The target is a PepSY domain-containing protein from Alphaproteobacteria.

Target sequence: MRTLFAAAVVAALTLTAAPQAFASGVTLTPETEAAIRTKLTAEGYDVSKIKTEDGLYEAYVRTKDGKKQELFLDQTLTVVRTKTQN

Starting antibody Fv, numbered sequentially along each chain: VH: EVQLLESGGGLVQPGGSLRLSCAASGFTFSRYRMNWVRQAPGKGLEWVSSISGDGSITYYADSVKGRFTISRDNSKNTLYLQMNSLRAEDTAVYYCAGGGSGDYGPVWGQGTTVTVSS VL: DIQMTQSPSSLSASVGDRVTITCRSSQRIAVFLNWYQQKPGKAPKLLIFVASKLQSGVPSRFRGSGSETDFTLTISGLQPEDSATYYCQQSLLYPLTFGGGTKVEIK

Structure prediction before any mutation:
Amino acid sequence: MRTLFAAAVVAALTLTAAPQAFASGVTLTPETEAAIRTKLTAEGYDVSKIKTEDGLYEAYVRTKDGKKQELFLDQTLTVVRTKTQN
Amino acid sequence: EVQLLESGGGLVQPGGSLRLSCAASGFTFSRYRMNWVRQAPGKGLEWVSSISGDGSITYYADSVKGRFTISRDNSKNTLYLQMNSLRAEDTAVYYCAGGGSGDYGPVWGQGTTVTVSS
Amino acid sequence: DIQMTQSPSSLSASVGDRVTITCRSSQRIAVFLNWYQQKPGKAPKLLIFVASKLQSGVPSRFRGSGSETDFTLTISGLQPEDSATYYCQQSLLYPLTFGGGTKVEIK
């Protein structure tokens, strides 16, 4: 791999200082689980299970229509990916 | 290195159209929600639209709903914003923003300027 | 929609000062609040997420606190490079909303 960027790497490059030791990326605690449940319940989801997957939080939810979804959240507790079952 | 680079801005008449692009590199693009955020001259930040990693779910601000369409092509690592029926109040710098697990924090591009004037 | 009110809209301070910026939401948002820094002509940069967690690479003089409706960003030992506009942003509900910004100037 080659470094292709100029020396003036800045805020847009938040960081490769990437502490590459962060293989999982997130840690599930009771506090974080409660926060995720609060967020997803406020969005109208029925939340059944929360775990970690591939460095993200993964929430198993149902929509108001009853459709099953998996929602993935990053360390900022932002939903970054959605996977719809069926 | 993680980068986002917007393009496609320009000068356009009211009622016109533009398509913005945001080229992503340095991370697994398809895993992350992406966003458009705009900033009118001298004003604060305004969220415009978001799209899930696989593109299946989209969200729009009320001010752009029905006129703007967010999309992505994960094979090209590119985010798009199709802007139709443009109005003077859409004049802004448009940023793409996203990314996000613990390996790479949220990333913003440098923005592309859209000017809507007669 | 959740309205975010920042205070003050601007301030002027000296290098080494402690600066406090507040953000109030129109409804309870638990800890779903981010802080961004934006320098003139540049894109915003994430400083703080989940109300109080420091983004990697951000100097420890930045601290976030608060929950529910009242949030604070504190800069302890203001530096020249901290001259910028600061925005809070709630991440609980769509539409995602930002505060009006606080411009910090070095005198």

Every structure described here, and every gain, loss or tie in binding, is computed rather than measured.

Problem: The first candidate changes VH glycine 100 to phenylalanine and VH serine 101 to asparagine in CDR-H3. The glycine makes no lasting contact, and the serine grazes target Leu56. Would it bind more weakly than its parent, the starting design, or more strongly?

Solution: Probably neither; predicted binding is roughly equal, so the parent stays. The binder repositions and VH Phe100 rests on target Leu56, while VH Asn101 finds no stable partner.

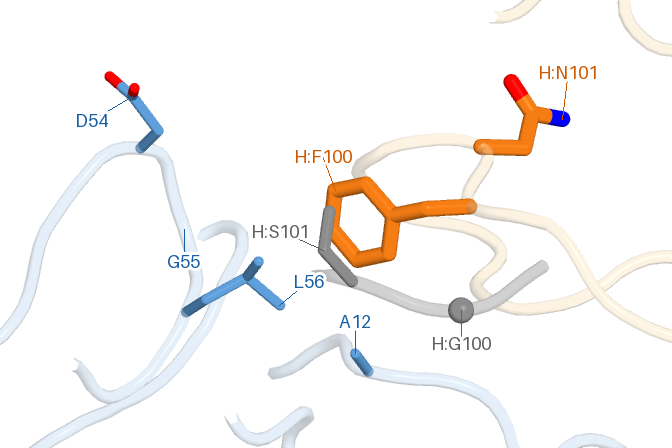
VH glycine 100 to phenylalanine and serine 101 to asparagine, with old side chains gray, new ones orange, and target residues, including Gly55 and Leu56, blue. In every panel, a dashed line is a polar contact in that particular model; the discussion ignores those that don't recur across predictions.

Problem: VH Tyr32 in CDR-H1 lies against Val80 on a target strand, and VL Leu93 in CDR-L3 against Ala42 on a target helix. True or false: mutating VH tyrosine 32 to phenylalanine and VL leucine 93 to tyrosine weakens binding?

Solution: True, predicted binding falls, and neither mutation is kept. The complex cannot be modelled reliably, so contacts offer no explanation.

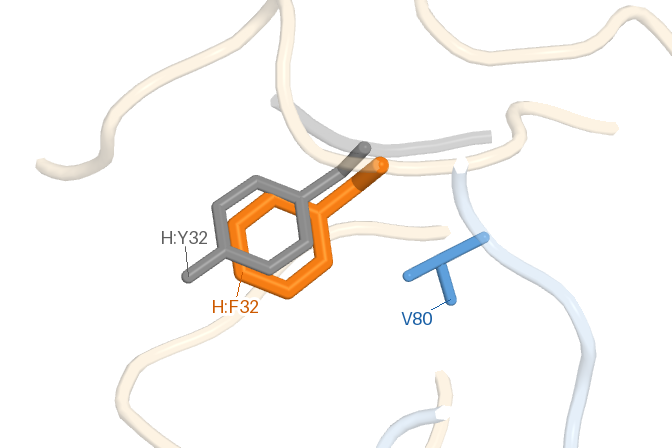
VH tyrosine 32 to phenylalanine, overlaid on the parent's pose beside target Val80.

Problem: VL Phe32 in CDR-L1 touches target Ala35 and Lys39 on the helix and Leu77 in a loop; VL Tyr94 in CDR-L3 has no consistent partner. Does changing VL phenylalanine 32 to leucine and VL tyrosine 94 to histidine tighten the grip?

Solution: Seemingly yes; predicted binding improves, and this becomes the parent. VL Leu32 retains target Lys39 and Leu77, while VL His94 makes no lasting contact. The binder shifts, letting VH Ser101 and Asp103 hydrogen-bond to the backbone of target Gln75 and Gly25, respectively. Smaller side chains may allow better seating, though neither mutation can be credited alone.

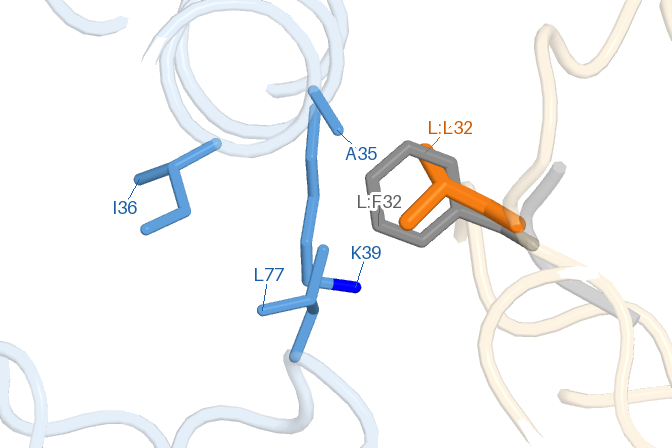
VL phenylalanine 32 to leucine, near target Ala35, Lys39 and Leu77.

Problem: In CDR-L3, VL Leu92 now meets target Lys39 and Ala42, and VL Leu93 meets target Ala42 and Glu43. Should VL leucine 92 to tyrosine and VL leucine 93 to phenylalanine be carried forward?

Solution: No; they are predicted to undermine binding. Both rings keep those contacts, and the tyrosine adds target Thr38, but VH Ser101 loses its backbone bond to target Gln75. Extra bulk at the helix may disturb the fit elsewhere.

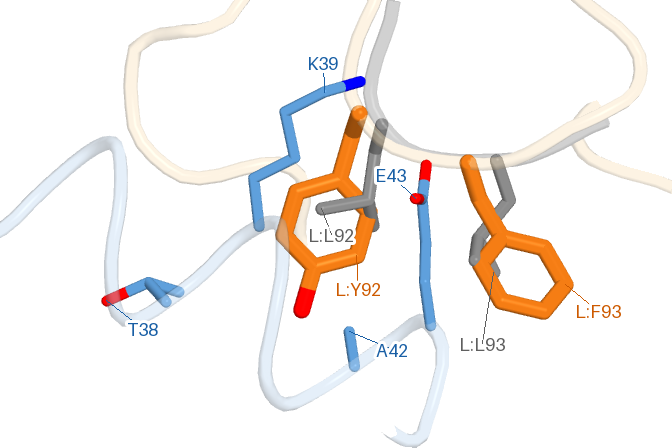
VL leucine 92 to tyrosine and leucine 93 to phenylalanine, beside target Thr38, Lys39, Ala42 and Glu43.

Problem: VL Leu32 bridges target Lys39 and Leu77, while VL Leu93 covers target Ala42 and Glu43. Does mutating VL leucine 32 to proline and VL leucine 93 to valine leave binding intact?

Solution: No, predicted binding is severely impaired, and the parent stays. No dependable arrangement emerges. Proline restricts the backbone and might distort CDR-L1.

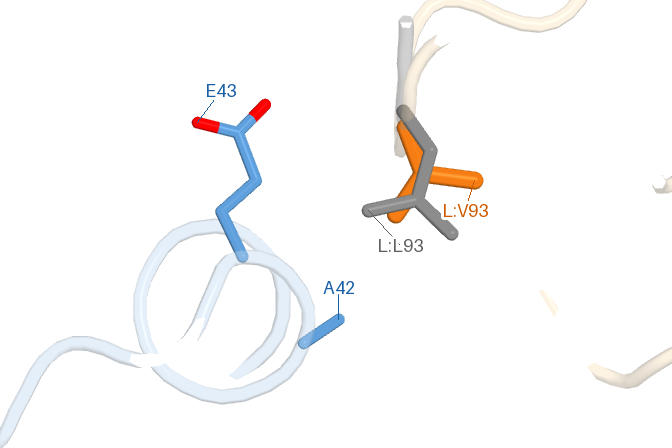
VL leucine 93 to valine, beside target Ala42 and Glu43.

Problem: This candidate changes VH tyrosine 32 to tryptophan and VL leucine 92 to alanine. The tyrosine touches target Val80, the leucine target Lys39 and Ala42. Would binding be weaker or stronger?

Solution: Weaker, the prediction says, so both are dropped. VH Trp32 adds target Leu56, but VL Ala92 only skims the helix, and VH Ser101 loses its bond to target Gln75. Alanine is probably too short to replace leucine's packing.

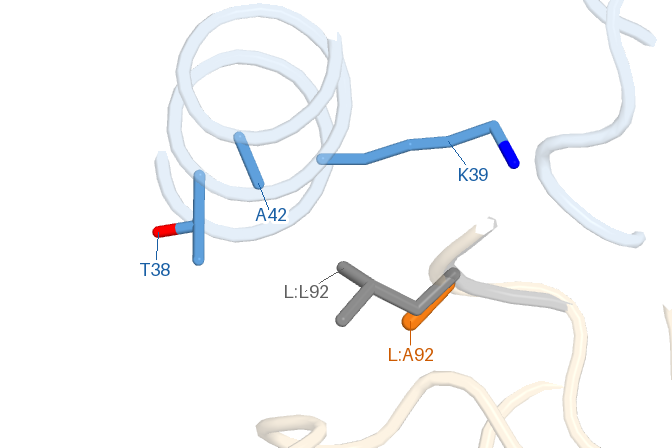
VL leucine 92 to alanine, near target Thr38, Lys39 and Ala42.

Problem: VL Leu32 contacts target Lys39 and Leu77, and the framework residue VL Phe49 lies on target loop residues Gln75 and Thr76. True or false: mutating VL leucine 32 to arginine and VL phenylalanine 49 to leucine weakens binding?

Solution: True, computed binding drops sharply, and the parent stands. The binder's placement is uncertain, but arginine could repel target Lys39, and leucine may cover the loop less well than a ring.

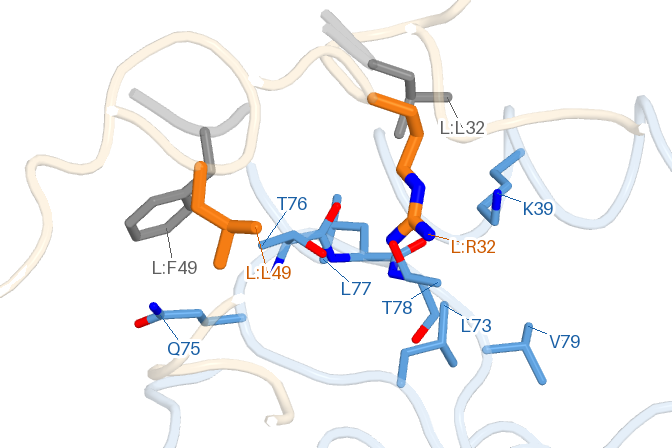
VL leucine 32 to arginine and phenylalanine 49 to leucine, overlaid on the parent's pose near target Lys39, Gln75, Thr76 and Leu77.

Problem: VH Arg33 in CDR-H1 lies along target Val79 and Val80, hydrogen-bonding to their backbone; VL Leu93 touches target Ala42 and Glu43. Does changing VH arginine 33 to asparagine and VL leucine 93 to isoleucine give a tighter hold?

Solution: Seemingly yes; modelled binding improves, making this the parent. Both new residues preserve the old contacts. VL His94 gains hydrogen bonds to target Glu43, although bonds to target Gln75 and Gly25 disappear elsewhere. Arginine's length and charge appear unnecessary, but the contacts do not reveal which mutation helps.

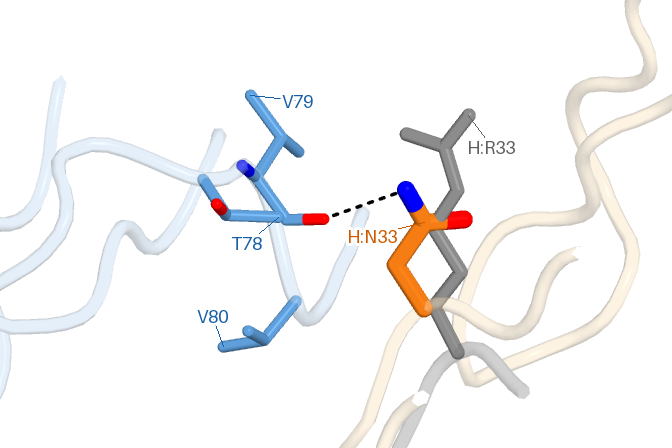
VH arginine 33 to asparagine, beside target Thr78, Val79 and Val80.

Problem: VH Asn33 bonds to target Val79 and Val80, and VL Ile93 rests on target Ala42 and Glu43. Should VH asparagine 33 to lysine and VL isoleucine 93 to leucine be adopted?

Solution: No; they are expected to reduce binding. VH Lys33 still touches target Val80 but loses the backbone bonds. VL Leu93 keeps its helix contacts, yet VL His94 releases target Glu43. The lost hydrogen bonds plausibly explain the decline.

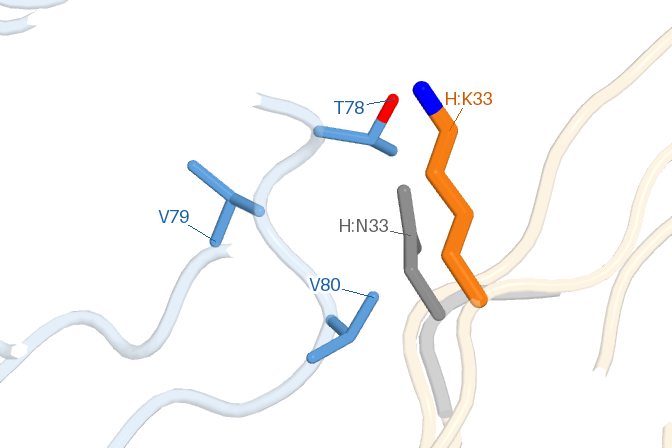
VH asparagine 33 to lysine, beside target Thr78, Val79 and Val80.

Problem: VL Gln55 in CDR-L2 brushes target Gln75, and VL Leu92 spans target Thr38, Lys39 and Ala42. Does mutating VL glutamine 55 to asparagine and VL leucine 92 to lysine leave binding intact?

Solution: No, predicted binding suffers greatly, and neither is kept. VL Asn55 still brushes target Gln75, but VL Lys92 retains only target Ala42. Lost nonpolar packing and a positive charge near target Lys39 are likely costs.

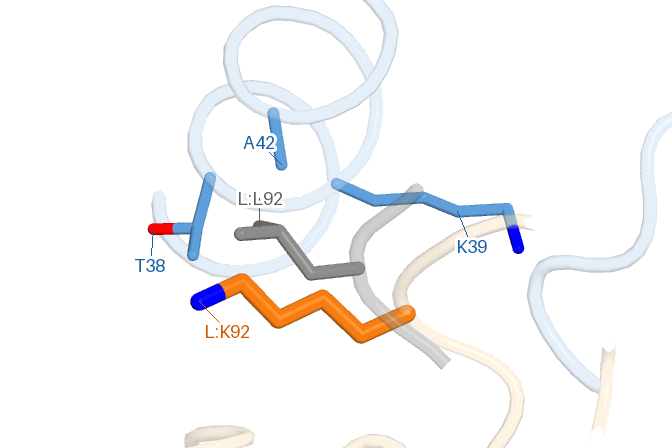
VL leucine 92 to lysine, near target Thr38, Lys39 and Ala42.

Problem: This candidate changes VH aspartate 54 to serine in CDR-H2 and VL isoleucine 93 to glutamate. The aspartate has no regular partner; the isoleucine covers target Ala42 and Glu43. Would binding be weaker or stronger?

Solution: Much weaker, by prediction, so the parent remains. The binder moves, VH Ser54 stays unengaged, and VL Glu93 hardly reaches the helix, perhaps repelled by target Glu43.

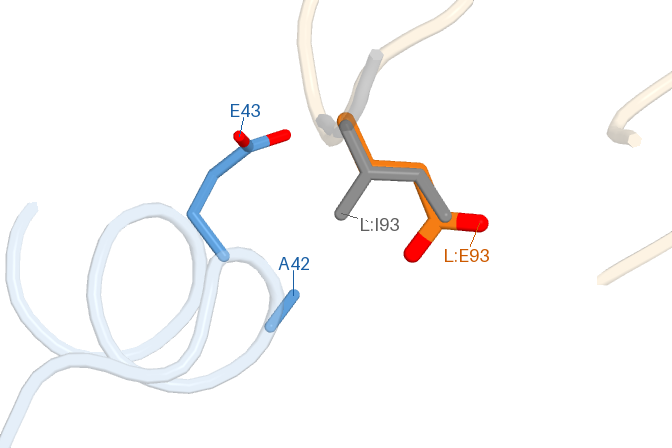
VL isoleucine 93 to glutamate, beside target Ala42 and Glu43.

Problem: Take the same positions, one unengaged and one on target Ala42 and Glu43. True or false: mutating VH aspartate 54 to glutamate and VL isoleucine 93 to valine weakens binding?

Solution: False; computed binding barely shifts, and the parent is retained. VH Glu54 grazes target Thr82 and Thr84, while VL Val93 preserves the helix contacts. A smaller branched, nonpolar side chain seems sufficient, suggesting that proline was the main trouble in valine's earlier pairing.

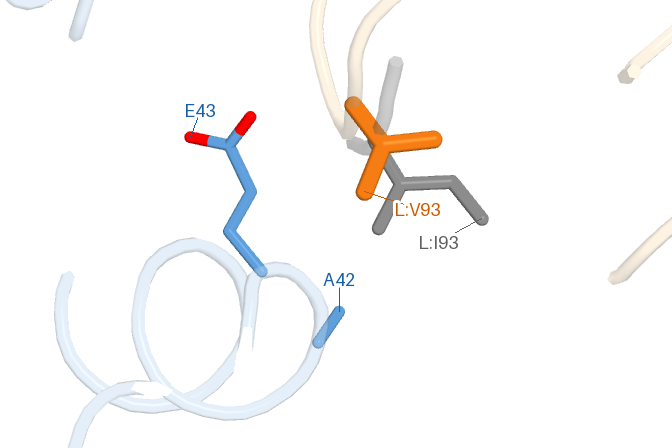
VL isoleucine 93 to valine, beside target Ala42 and Glu43.

Problem: VH Gly102 in CDR-H3 lightly contacts target Gln75, and VL Phe49 covers target Gln75 and Thr76. Does changing VH glycine 102 to histidine and VL phenylalanine 49 to glutamate tighten the grip?

Solution: Seemingly not; the predicted grip loosens drastically, and both are discarded. Without a trustworthy structure, crowding by histidine and loss of the phenylalanine's packing are only possibilities.

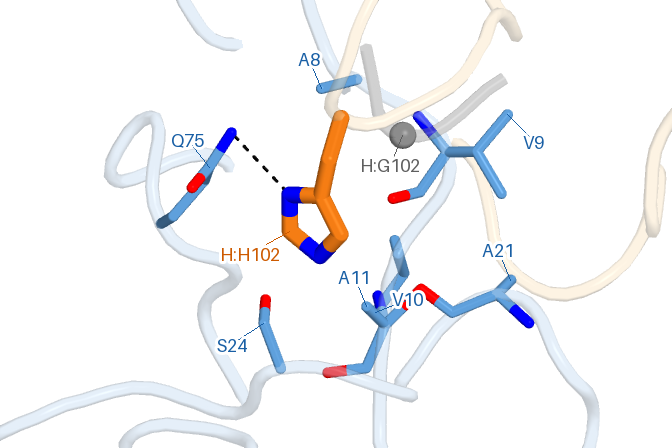
VH glycine 102 to histidine, with target residues including Ala21, Ser24 and Gln75.

Problem: VL Leu32 touches target Lys39 and Leu77, and VL Leu92 touches target Thr38, Lys39 and Ala42. Should VL leucine 32 to tryptophan and VL leucine 92 to phenylalanine go forward?

Solution: No; they are predicted to undermine binding badly. The complex has no convincing geometry, though the result fits the idea that large rings sit poorly against this helix.

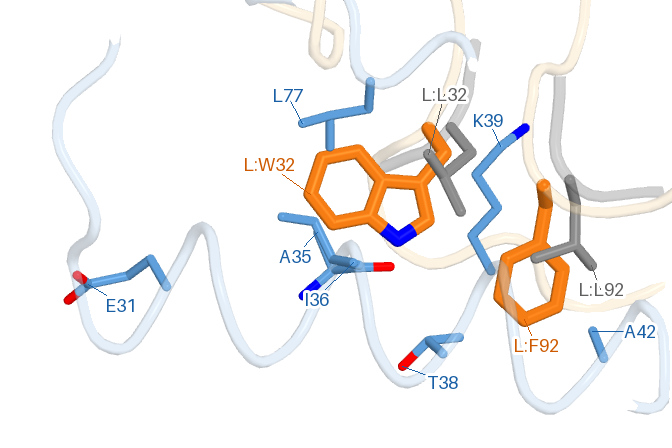
VL leucine 32 to tryptophan and leucine 92 to phenylalanine, overlaid on the parent's pose near target Ala35, Lys39, Ala42 and Leu77.

Problem: VH Tyr32 leans on target Val80 and shares a backbone hydrogen bond with it; VL Phe49 lies on target Gln75 and Thr76. Does mutating VH tyrosine 32 to glutamate and VL phenylalanine 49 to leucine leave binding intact?

Solution: No, modelled binding is far weaker, and the parent stays. The new contacts cannot be established, but removing both rings may cost packing on strand and loop alike.

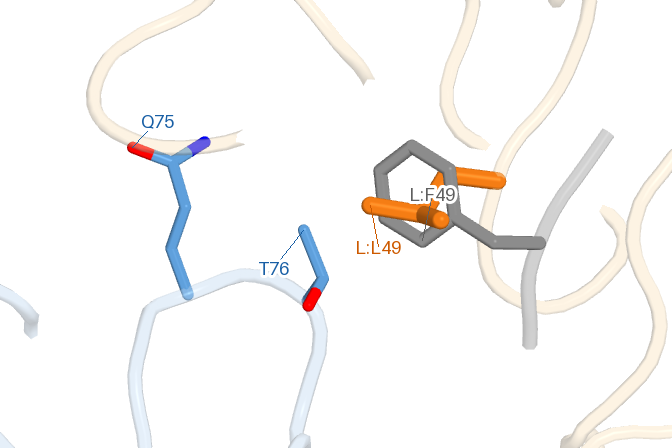
VL phenylalanine 49 to leucine, beside target Gln75 and Thr76.

Problem: VH Ser52 in CDR-H2 just reaches Thr82 on the target strand, and VL Lys53 in CDR-L2 skims Thr32 on the target helix. Would mutating VH serine 52 to leucine and VL lysine 53 to arginine make binding weaker or stronger?

Solution: Stronger, the prediction says, and both are kept. VH Leu52 settles against target Thr82, while VL Arg53 only brushes target Thr29 and Thr32. As the binder shifts, VH Ser101 and Gly102 form backbone bonds with target Gln75 and Gly55, respectively, and VL Gln55 bonds to target Gln75. Leucine's larger nonpolar surface may encourage this seating, though its effect is not isolated.

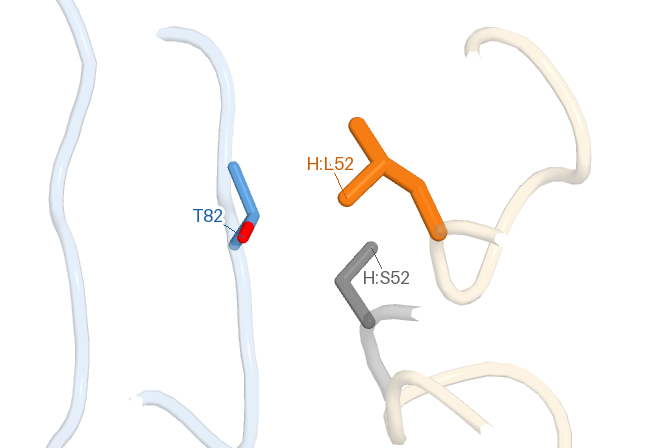
VH serine 52 to leucine, beside target Thr82.

This candidate is the best overall, carrying VH Asn33 and Leu52 with VL Leu32, Arg53, Ile93 and His94. It is predicted to bind far better than the starting design, with moderate confidence in the modelled interface.

Final sequence: VH: EVQLLESGGGLVQPGGSLRLSCAASGFTFSRYNMNWVRQAPGKGLEWVSSILGDGSITYYADSVKGRFTISRDNSKNTLYLQMNSLRAEDTAVYYCAGGGSGDYGPVWGQGTTVTVSS VL: DIQMTQSPSSLSASVGDRVTITCRSSQRIAVLLNWYQQKPGKAPKLLIFVASRLQSGVPSRFRGSGSETDFTLTISGLQPEDSATYYCQQSLIHPLTFGGGTKVEIK

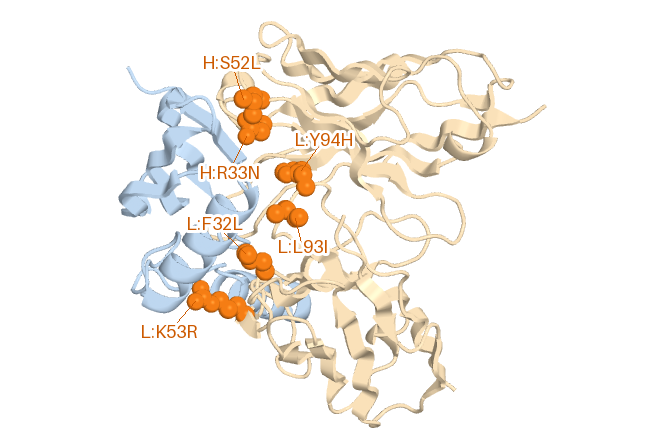
The whole final complex, with the target pale blue, the binder pale orange, and side chains that differ from the start as orange spheres.

Because mutations come in pairs, preferences at single positions are inferences. Along the target helix from Thr38 to Glu43, the predictions favor medium-sized aliphatic side chains: leucine at VL 32 and 92, and isoleucine or valine at VL 93. Beside them, VL His94 supplies hydrogen bonds to target Glu43.

Along target Val80 to Thr82, they favor VH Tyr32 for packing, VH Asn33 for hydrogen bonding, and VH Leu52 for nonpolar contact. At the target loop around Gln75, they favor keeping the ring of VL Phe49, the polar side chain of VL Gln55, and a CDR-H3 backbone close enough to hydrogen-bond.

The predictions argue against charges or aromatic rings at VL 32, 92 and 93, proline at VL 32, alanine at VL 92, lysine at VH 33, and replacing VH Tyr32 or VL Phe49.